The target is an Activator of Hsp90 ATPase-like protein from Chitinophaga, or possibly one domain of it. The binder is an antibody Fv.

Target sequence: MEGLDEPFMLKFEYKEKPHILEVRPWIQQYKISYKVTVEECEITFEEDEEGQLRAIGDKHVHAGHTVDPQLLQDIARRIQETVNGQ

Starting design: VH: QVQLVESGGGVVRPGRSLRLSCAASGFTSTRNLGNWVRQAPGKGLEWVAYINYDGSDKYYRDSVKGRFTISRDDSKNTLYLQMNSLRTEDTAVYYCARMLIKRDRRGRIIGTKEVWGLGTTVTVSS VL: DIVMTQSPLSLSVTPGEPASISCRSSQSLVGSNGYNALDWYLQKPGHSPQLLIYLASNRYSGVPDRFSGSGSGTEYTLKISRVEAEDVGVYYCMQAYDNRNTFGQGTKLEIK

Folding the sequences together gives this model.
Amino acid sequence: MEGLDEPFMLKFEYKEKPHILEVRPWIQQYKISYKVTVEECEITFEEDEEGQLRAIGDKHVHAGHTVDPQLLQDIARRIQETVNGQ
Amino acid sequence: QVQLVESGGGVVRPGRSLRLSCAASGFTSTRNLGNWVRQAPGKGLEWVAYINYDGSDKYYRDSVKGRFTISRDDSKNTLYLQMNSLRTEDTAVYYCARMLIKRDRRGRIIGTKEVWGLGTTVTVSS
Amino acid sequence: DIVMTQSPLSLSVTPGEPASISCRSSQSLVGSNGYNALDWYLQKPGHSPQLLIYLASNRYSGVPDRFSGSGSGTEYTLKISRVEAEDVGVYYCMQAYDNRNTFGQGTKLEIK
């Protein structure tokens, strides 16, 4: 478990806009989730049965705002790359 | 070798309080989650409370919620259960258990280590 | 709360014979990550509980290979291929799905 709960930063561009996001791992008994605030929405990512991270829940909405699903997929991939490669 | 020793049990009247302690000896300062589990005389195991490795999450069985508080002091390698407003149905042997979940660097579970104490007896009677 | 139901509640077995214990949950114990969050415990007479199987099928360190766990979703099974005298005690399944670790009622295993 050492270091698995340490927050880390994602720094990237998406559709030519810069993003700097803090990823906060949340470790429970048999599960790890990753919490990220994106466009003022708190999004939780969890691994599916195939080991791929996905945003959890039916809606990624805050005050009528929906986060671009492709951005969420890009964030999930980047979290996965950080956890796997590093 | 890790050992867990519970203490703080006793005989008390309904409405009183007790604080249970669960001290680890020979334990490394490895992060682990904690549980209290009780067993009434002649009955099965009953989960009471859970605390995450860093104390960030705490969960309680409904019948004790609001009366019991789980906590940890990692500098002393000790888990606590504060039991207020005790009732006769809280009479049981109380065990503490600590579980370290071994993970690879991707967070996948590759093993576990779990240790139980010997239990401490709480008797609530008038 | 998730209700865990064990069957049978007691079992009398001739040494060397197999034993099988079933556990059913009131809802699926499969997390979004595919793990079956079901653990098996043995409490020998006069002792604290001890972990036998975690995540439905993984033997805990030091547990003999005559113990095996299987199942998914809502139905789980613990098997002992050849019961020995030291296996006497009460077996519990426990769900670890929601951090509110509900136990089954227990299955008492005795030697015939």
């Amino acid at each position: 478990m050492e270091g698995l709960d340490e927050p880390f930063m994602l720094k990237f561009e998406y559709k030519e806009k810069p993003h700097i996001l803090e990823v906060r791992p949340w470790i429970q008994q048999y599960k790890i989730s990753y919490k990220v605030t994106v466009e003022e929405c708190e999004i939780t990512f969890e691994e599916d049965e195939e080991g791929q991270l996905r945003a959890i829940g039916d809606k990624h909405v805050h005050a009528g705002h929906t986060v671009d699903p492709q951005l969420l997929q890009d964030i999930a991939r980047r979290i996965q790359e950080t956890v796997n490669g590093q | 070798q890790v050992q867990l020793v519970e203490s703080g049990g006793g005989v008390v009247r309904p409405g009183r309080s007790l604080r249970l302690s669960c001290a680890a000896s020979g334990f490394t300062s490895t992060r682990n989650l904690g549980n209290w589990v009780r067993q009434a005389p002649g009955k099965g195991l009953e989960w009471v409370a859970y605390i995450n490795y860093d104390g960030s999450d705490k969960y309680y069985r409904d019948s004790v919620k609001g009366r019991f508080t789980i906590s940890r002091d990692d500098s002393k390698n000790t888990l606590y259960l504060q039991m207020n407003s005790l009732r006769t149905e809280d009479t049981a042997v109380y065990y503490c258990a600590r579980m370290l979940i071994k993970r690879d660097r991707r967070g996948r579970i590759i093993g576990t280590k779990e240790v139980w104490g010997l239990g401490t007896t709480v008797t609530v009677s008038s | 709360d998730i209700v865990m139901t064990q069957s049978p509640l007691s079992l009398s077995v001739t040494p060397g014979e197999p034993a099988s214990i079933s556990c059913r949950s009131s809802q699926s114990l499969v997390g979004s990550n595919g793990y079956n969050a079901l653990d098996w415990y043995l409490q020998k007479p006069g002792h604290s509980p001890q972990l036998l199987i975690y995540l439905a099928s993984n033997r805990y360190s030091g547990v003999p290979d005559r113990f095996s766990g299987s199942g998914s979703g809502t139905e789980y099974t613990l098997k002992i291929s050849r019961v020995e005298a030291e296996d006497v005690g009460v077996y519990y399944c426990m769900q670890a799905y929601d951090n509110r670790n509900t136990f089954g009622q227990g299955t008492k295993l005795e030697i015939k």

The site centres on the target's Gln29 and Tyr30, in a loop between strands, with Met1, Leu4, Asp5 and the acidic stretch from Glu46 to Glu49 nearby. Binder residues are marked heavy or light and numbered sequentially along each chain. All structures and changes in binding here are computed, not measured. Each mutant is compared with the baseline, the best design so far.

What is the predicted effect on binding of heavy R106E with light N99T?

Result: Decline, and a large one. Heavy Arg106 hydrogen-bonds to target Asn84, while light Asn99 grazes target Gln28 and Gln29. The charge reversal may be costly, but the mutant cannot be placed reliably and neither replacement is isolated.

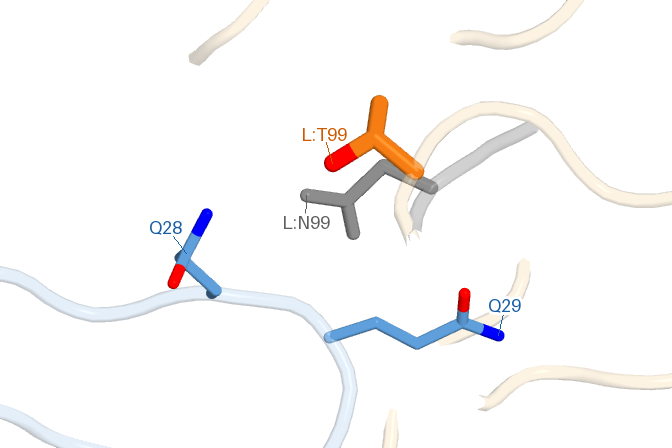
Light N99T laid onto the baseline pose near target Gln28 and Gln29, with the old side chain gray, the new one orange and target residues blue. The close-ups each come from a single predicted structure, whose polar contacts are dashed; the text counts only contacts that most of the models share.

Would heavy L33P with heavy I101V bind any differently from the baseline?

Result: Yes, more weakly, by prediction. Heavy Leu33 rests against target Gln29, and heavy Ile101 against both Gln29 and Tyr30. The new contacts are uncertain, but smaller side chains may cradle this loop less closely.

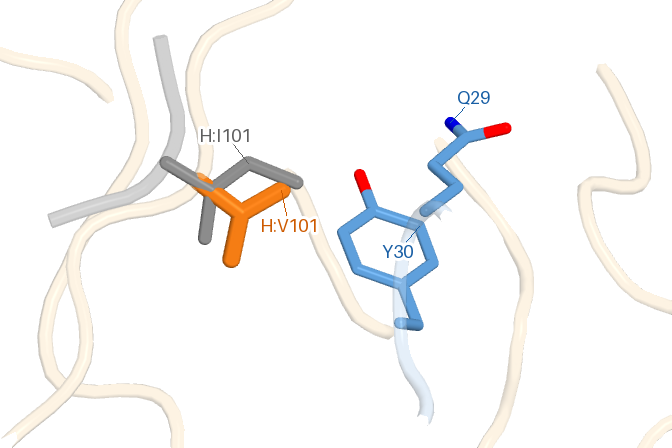
Heavy I101V beside target Gln29 and Tyr30.

Is binding lost with heavy R31V and heavy M99Y?

Result: Yes, predicted binding declines. Heavy Arg31 touches target Met1 and forms a salt bridge with Asp5, while heavy Met99 lies against target Tyr30. Valine cannot form that bridge and tyrosine adds bulk, but without a dependable pose the cause stays open.

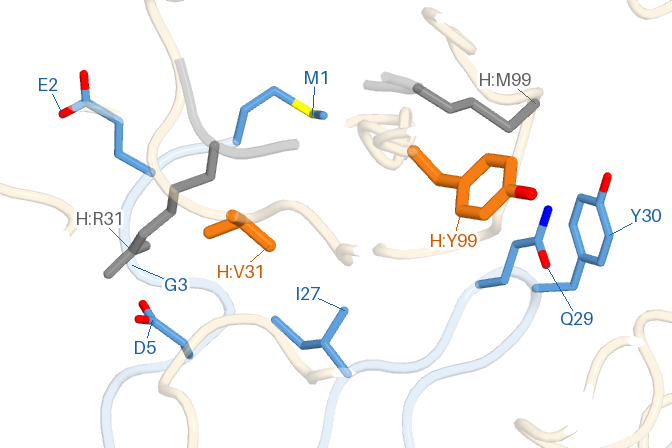
Heavy R31V and M99Y with target Met1, Asp5, Gln29 and Tyr30.

Which word describes the modelled effect of heavy M99H with heavy R103I?

Result: Decline, a steep one. Besides heavy Met99, this alters heavy Arg103, which lies along target Leu4 and Ile32 and hydrogen-bonds to the backbone of Gln28 and Gln29. The mutant's pose is unresolved, though an isoleucine side chain cannot supply those bonds.

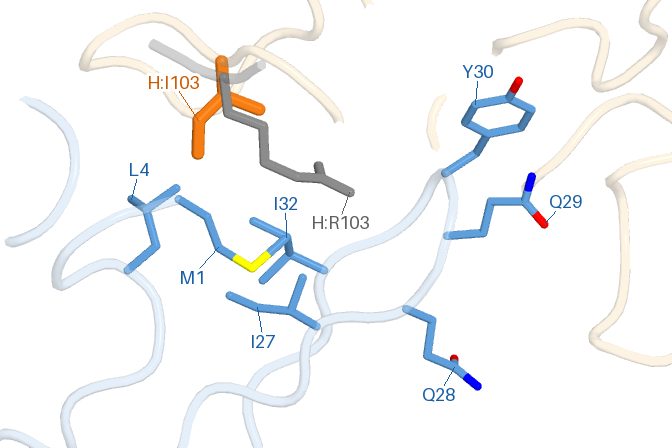
Heavy R103I laid onto the baseline pose near target Leu4, Gln28, Gln29 and Ile32.

Would light G34P change how the antibody binds?

Result: Yes, it is expected to bind more weakly. Light Gly34 only brushes target Glu49, and the proline's contacts are uncertain. Proline may forbid a loop shape that flexible glycine allows.

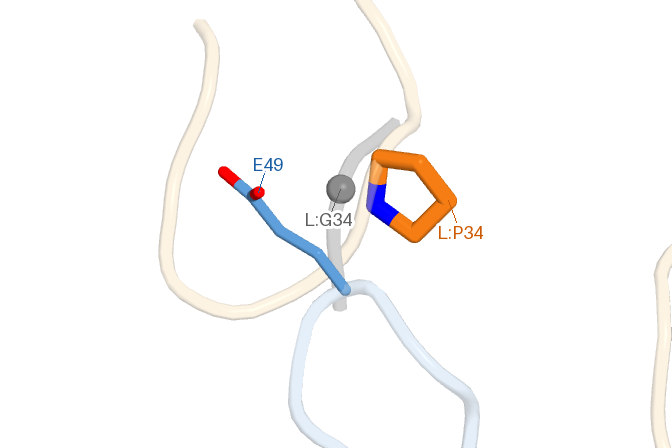
Light G34P near target Glu49.

Is binding lost with heavy R31S and heavy T112V?

Result: No, it is predicted to improve, and both replacements enter the baseline. Heavy Ser31 gives up arginine's contacts with target Met1 and Asp5, and heavy position 112 has no lasting contact before or after. Elsewhere, light Asn101 gains a hydrogen bond to target Gln29, and heavy Tyr53 leaves target Met1. The salt bridge appears dispensable, but the contacts do not clearly explain the gain.

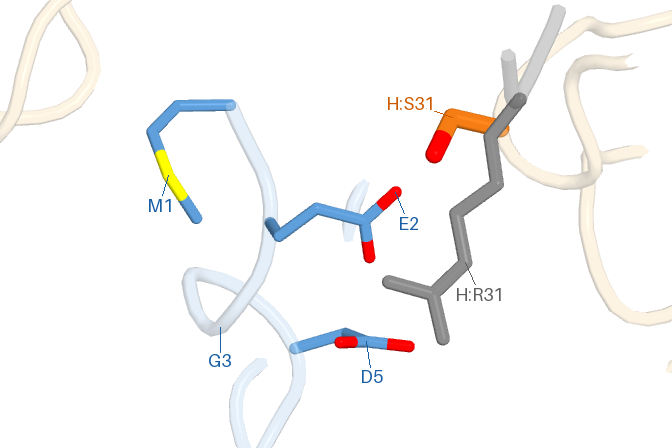
Heavy R31S near target Met1 and Asp5.

What does heavy M99E do to computed binding?

Result: Decline, by a wide margin. In this baseline, heavy Met99 only skims target Gln29 and Tyr30. The mutant has no trustworthy pose, but a negative charge may be hard to accommodate so near the central loop.

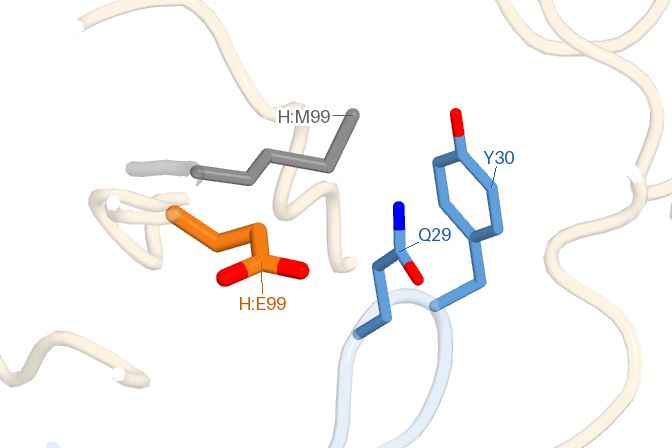
Heavy M99E beside target Gln29 and Tyr30.

Would heavy M99D with light N101Y bind any differently?

Result: Yes, far more weakly in the prediction. Light Asn101, which hydrogen-bonds to target Gln29, gives way to a bulky ring, and the new contacts cannot be established. An acid at heavy position 99 again accompanies a large decline, although either replacement could contribute.

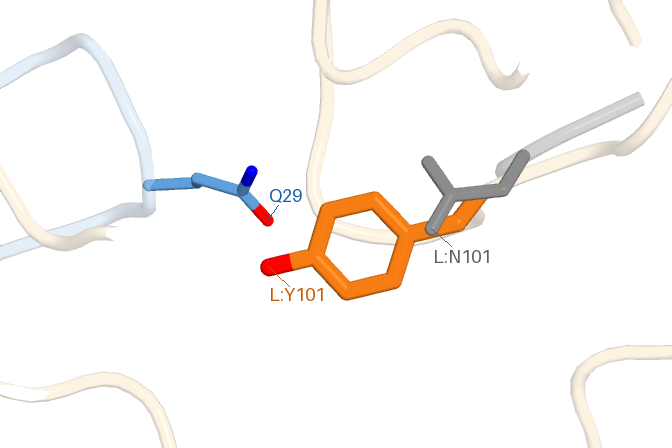
Light N101Y beside target Gln29.

Is binding lost with heavy I101S, light A37Y and light A96Q?

Result: Yes, modelled binding falls sharply. Heavy Ile101 and light Ala96 both press against target Gln29 and Tyr30, with light Ala37 just reaching Tyr30. Shrinking one side chain while enlarging the others may spoil that fit, though the resulting pose is uncertain.

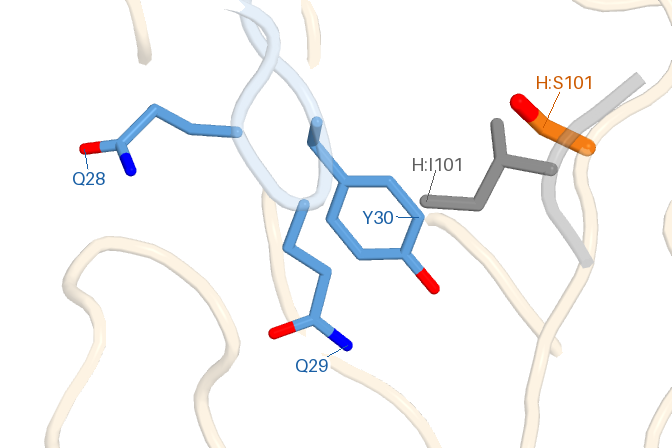
Heavy I101S laid onto the baseline pose near target Gln28, Gln29 and Tyr30.

Which word sums up the predicted effect of light A96N?

Result: Decline. Asparagine keeps alanine's contacts with target Gln29 and Tyr30 and adds a hydrogen bond to Gln29, which heavy Tyr50 and light Asn99 also newly engage. These gains do not explain the outcome. Perhaps a larger, polar group costs more to bury than it returns.

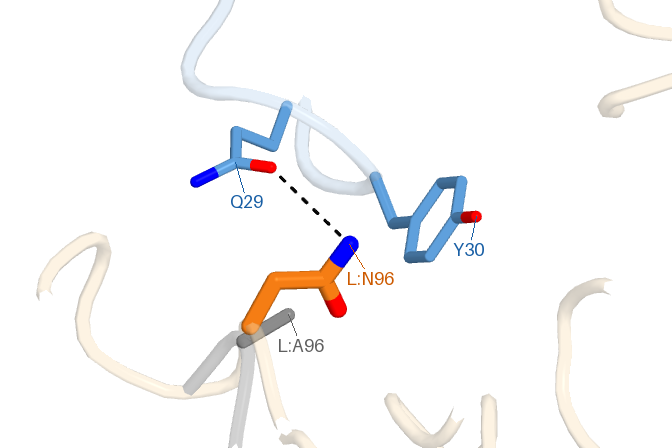
Light A96N beside target Gln29 and Tyr30.

Would light G31F leave the antibody binding any differently?

Result: Yes, much more strongly by prediction, and it joins the baseline. Light Gly31 scarcely reaches target Glu49, whereas phenylalanine settles against target Tyr30 and Lys31. Light Asn33 also gains contact with target Glu47. The ring probably helps by covering tyrosine's aromatic surface and lysine's hydrocarbon stem.

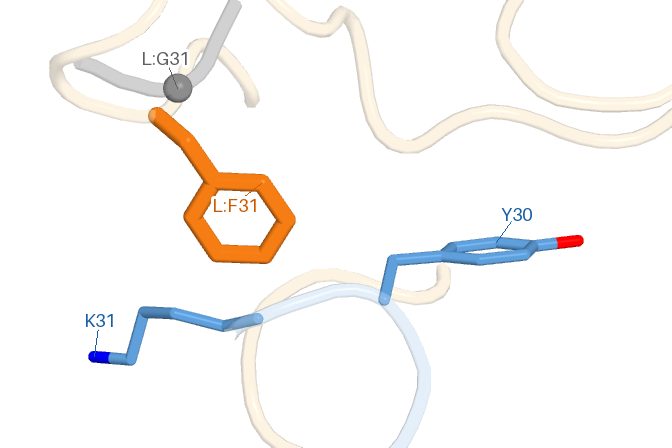
Light G31F with target Tyr30 and Lys31.

Is binding lost with light L55I?

Result: Yes, computed binding declines. Both side chains contact target Tyr30, but heavy Tyr50 loses its hydrogen bond to the target backbone at Gln29, while heavy Arg103 gains one at Gln28. Isoleucine branches nearer the backbone, which may shift how the target loop sits.

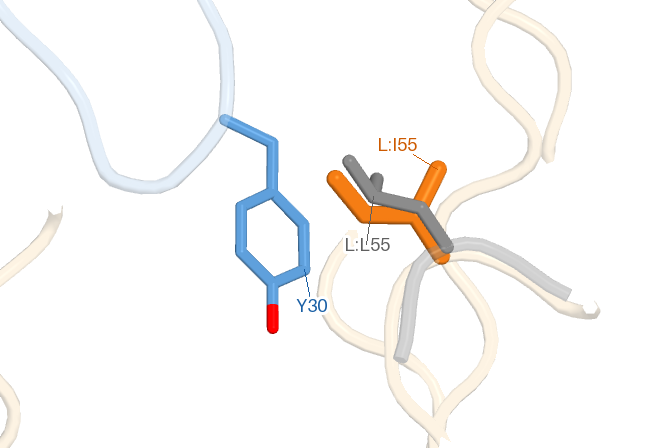
Light L55I beside target Tyr30.

What is expected for binding with heavy R103L and light N33K?

Result: Decline, a large one. Heavy Leu103 keeps target Ile32 and trades Leu4 for Ile27, but loses the bond to Gln29's backbone. Light Lys33 forms a salt bridge with target Glu47 in place of close packing and a backbone hydrogen bond. Light Tyr97 gains a bond to target Lys31, but heavy Tyr53 releases target Asp5 and light Ser32 loses its bond to target Glu46. The new contacts apparently fail to repay the losses.

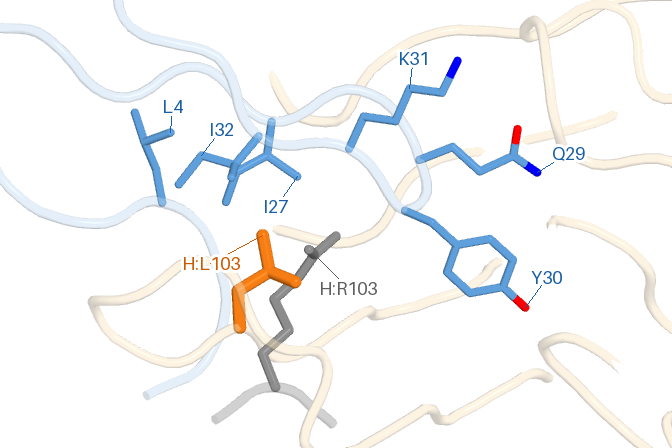
Heavy R103L among target Leu4, Ile27, Gln29 and Ile32.

Would light L55E bind any differently from the baseline?

Result: Yes, far more weakly as modelled. Glutamate retains leucine's contact with target Tyr30 and adds a backbone hydrogen bond. Although other contacts form, heavy Met99 slips from target Tyr30 to Gln29, and heavy Tyr50 and Asn52 lose their bonds to the target backbone. Charge beside this ring again seems unwelcome.

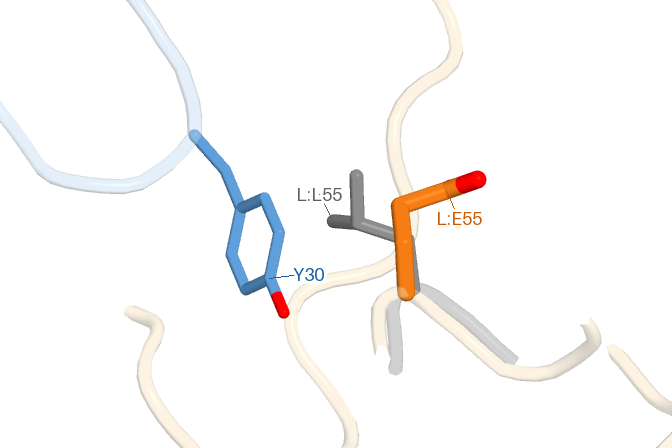
Light L55E beside target Tyr30.

Is binding lost with heavy D57S, light S32F and light Y35H?

Result: No, a gain is predicted, and all three replacements are kept. Heavy Ser57 preserves aspartate's hydrogen bond to target Gln28, which light Asn99 now also bonds. Light Phe32 exchanges serine's hydrogen bonds to the acidic stretch for broad contact with target Glu46, Glu47, Asp48, Arg54 and Ile56. Light His35 drops a faint contact with target Tyr30, and light Asn33 sits less snugly against target Glu47. The phenylalanine's coverage is a plausible contributor, but no replacement is tested alone.

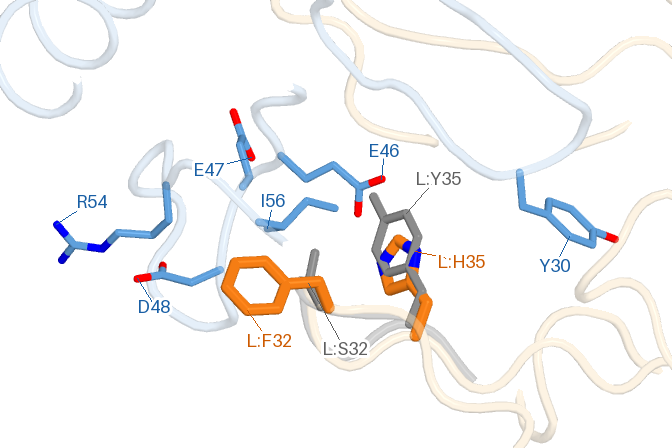
Light S32F and Y35H with target Tyr30, Glu46, Glu47, Asp48, Arg54 and Ile56.

This mutant ranks best overall, with predicted binding far better than the start. It carries heavy R31S, D57S and T112V and light G31F, S32F and Y35H.

Final design: VH: QVQLVESGGGVVRPGRSLRLSCAASGFTSTSNLGNWVRQAPGKGLEWVAYINYDGSSKYYRDSVKGRFTISRDDSKNTLYLQMNSLRTEDTAVYYCARMLIKRDRRGRIIGVKEVWGLGTTVTVSS VL: DIVMTQSPLSLSVTPGEPASISCRSSQSLVFFNGHNALDWYLQKPGHSPQLLIYLASNRYSGVPDRFSGSGSGTEYTLKISRVEAEDVGVYYCMQAYDNRNTFGQGTKLEIK

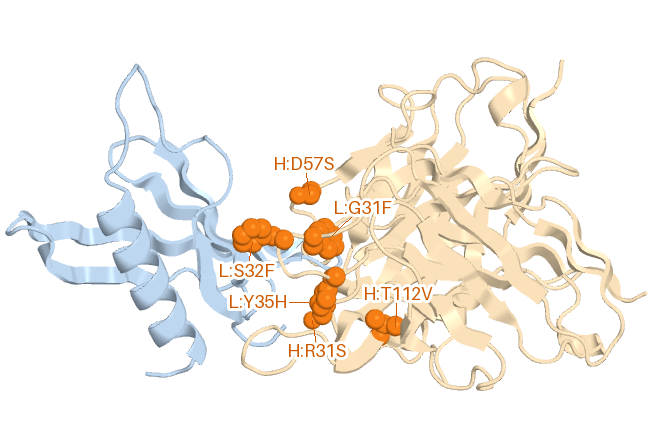
The final complex, with the target pale blue, the binder pale orange and side chains that differ from the start as orange spheres.

The predictions favor a close, largely nonpolar enclosure for target Tyr30, made of heavy Met99, Ile101 and Ile109 and light Leu55 and Ala96, with light Asp39 supplying a hydrogen bond. Polar partners hold the neighbouring target residues: heavy Tyr50, Asn52 and Arg103 bond to the backbone, while heavy Ser57 and light Asn99 and Asn101 meet the glutamines. An aromatic ring at light position 31, against target Lys31, has the clearest support. Another at light position 32 is favored only as part of a group.

They argue against acids at heavy position 99 or light position 55, isoleucine at light position 55, larger polar residues at light position 96 and proline at light position 34. An added hydrogen bond or salt bridge is no assurance of better predicted binding, so the fit around target Gln29 and Tyr30 comes first.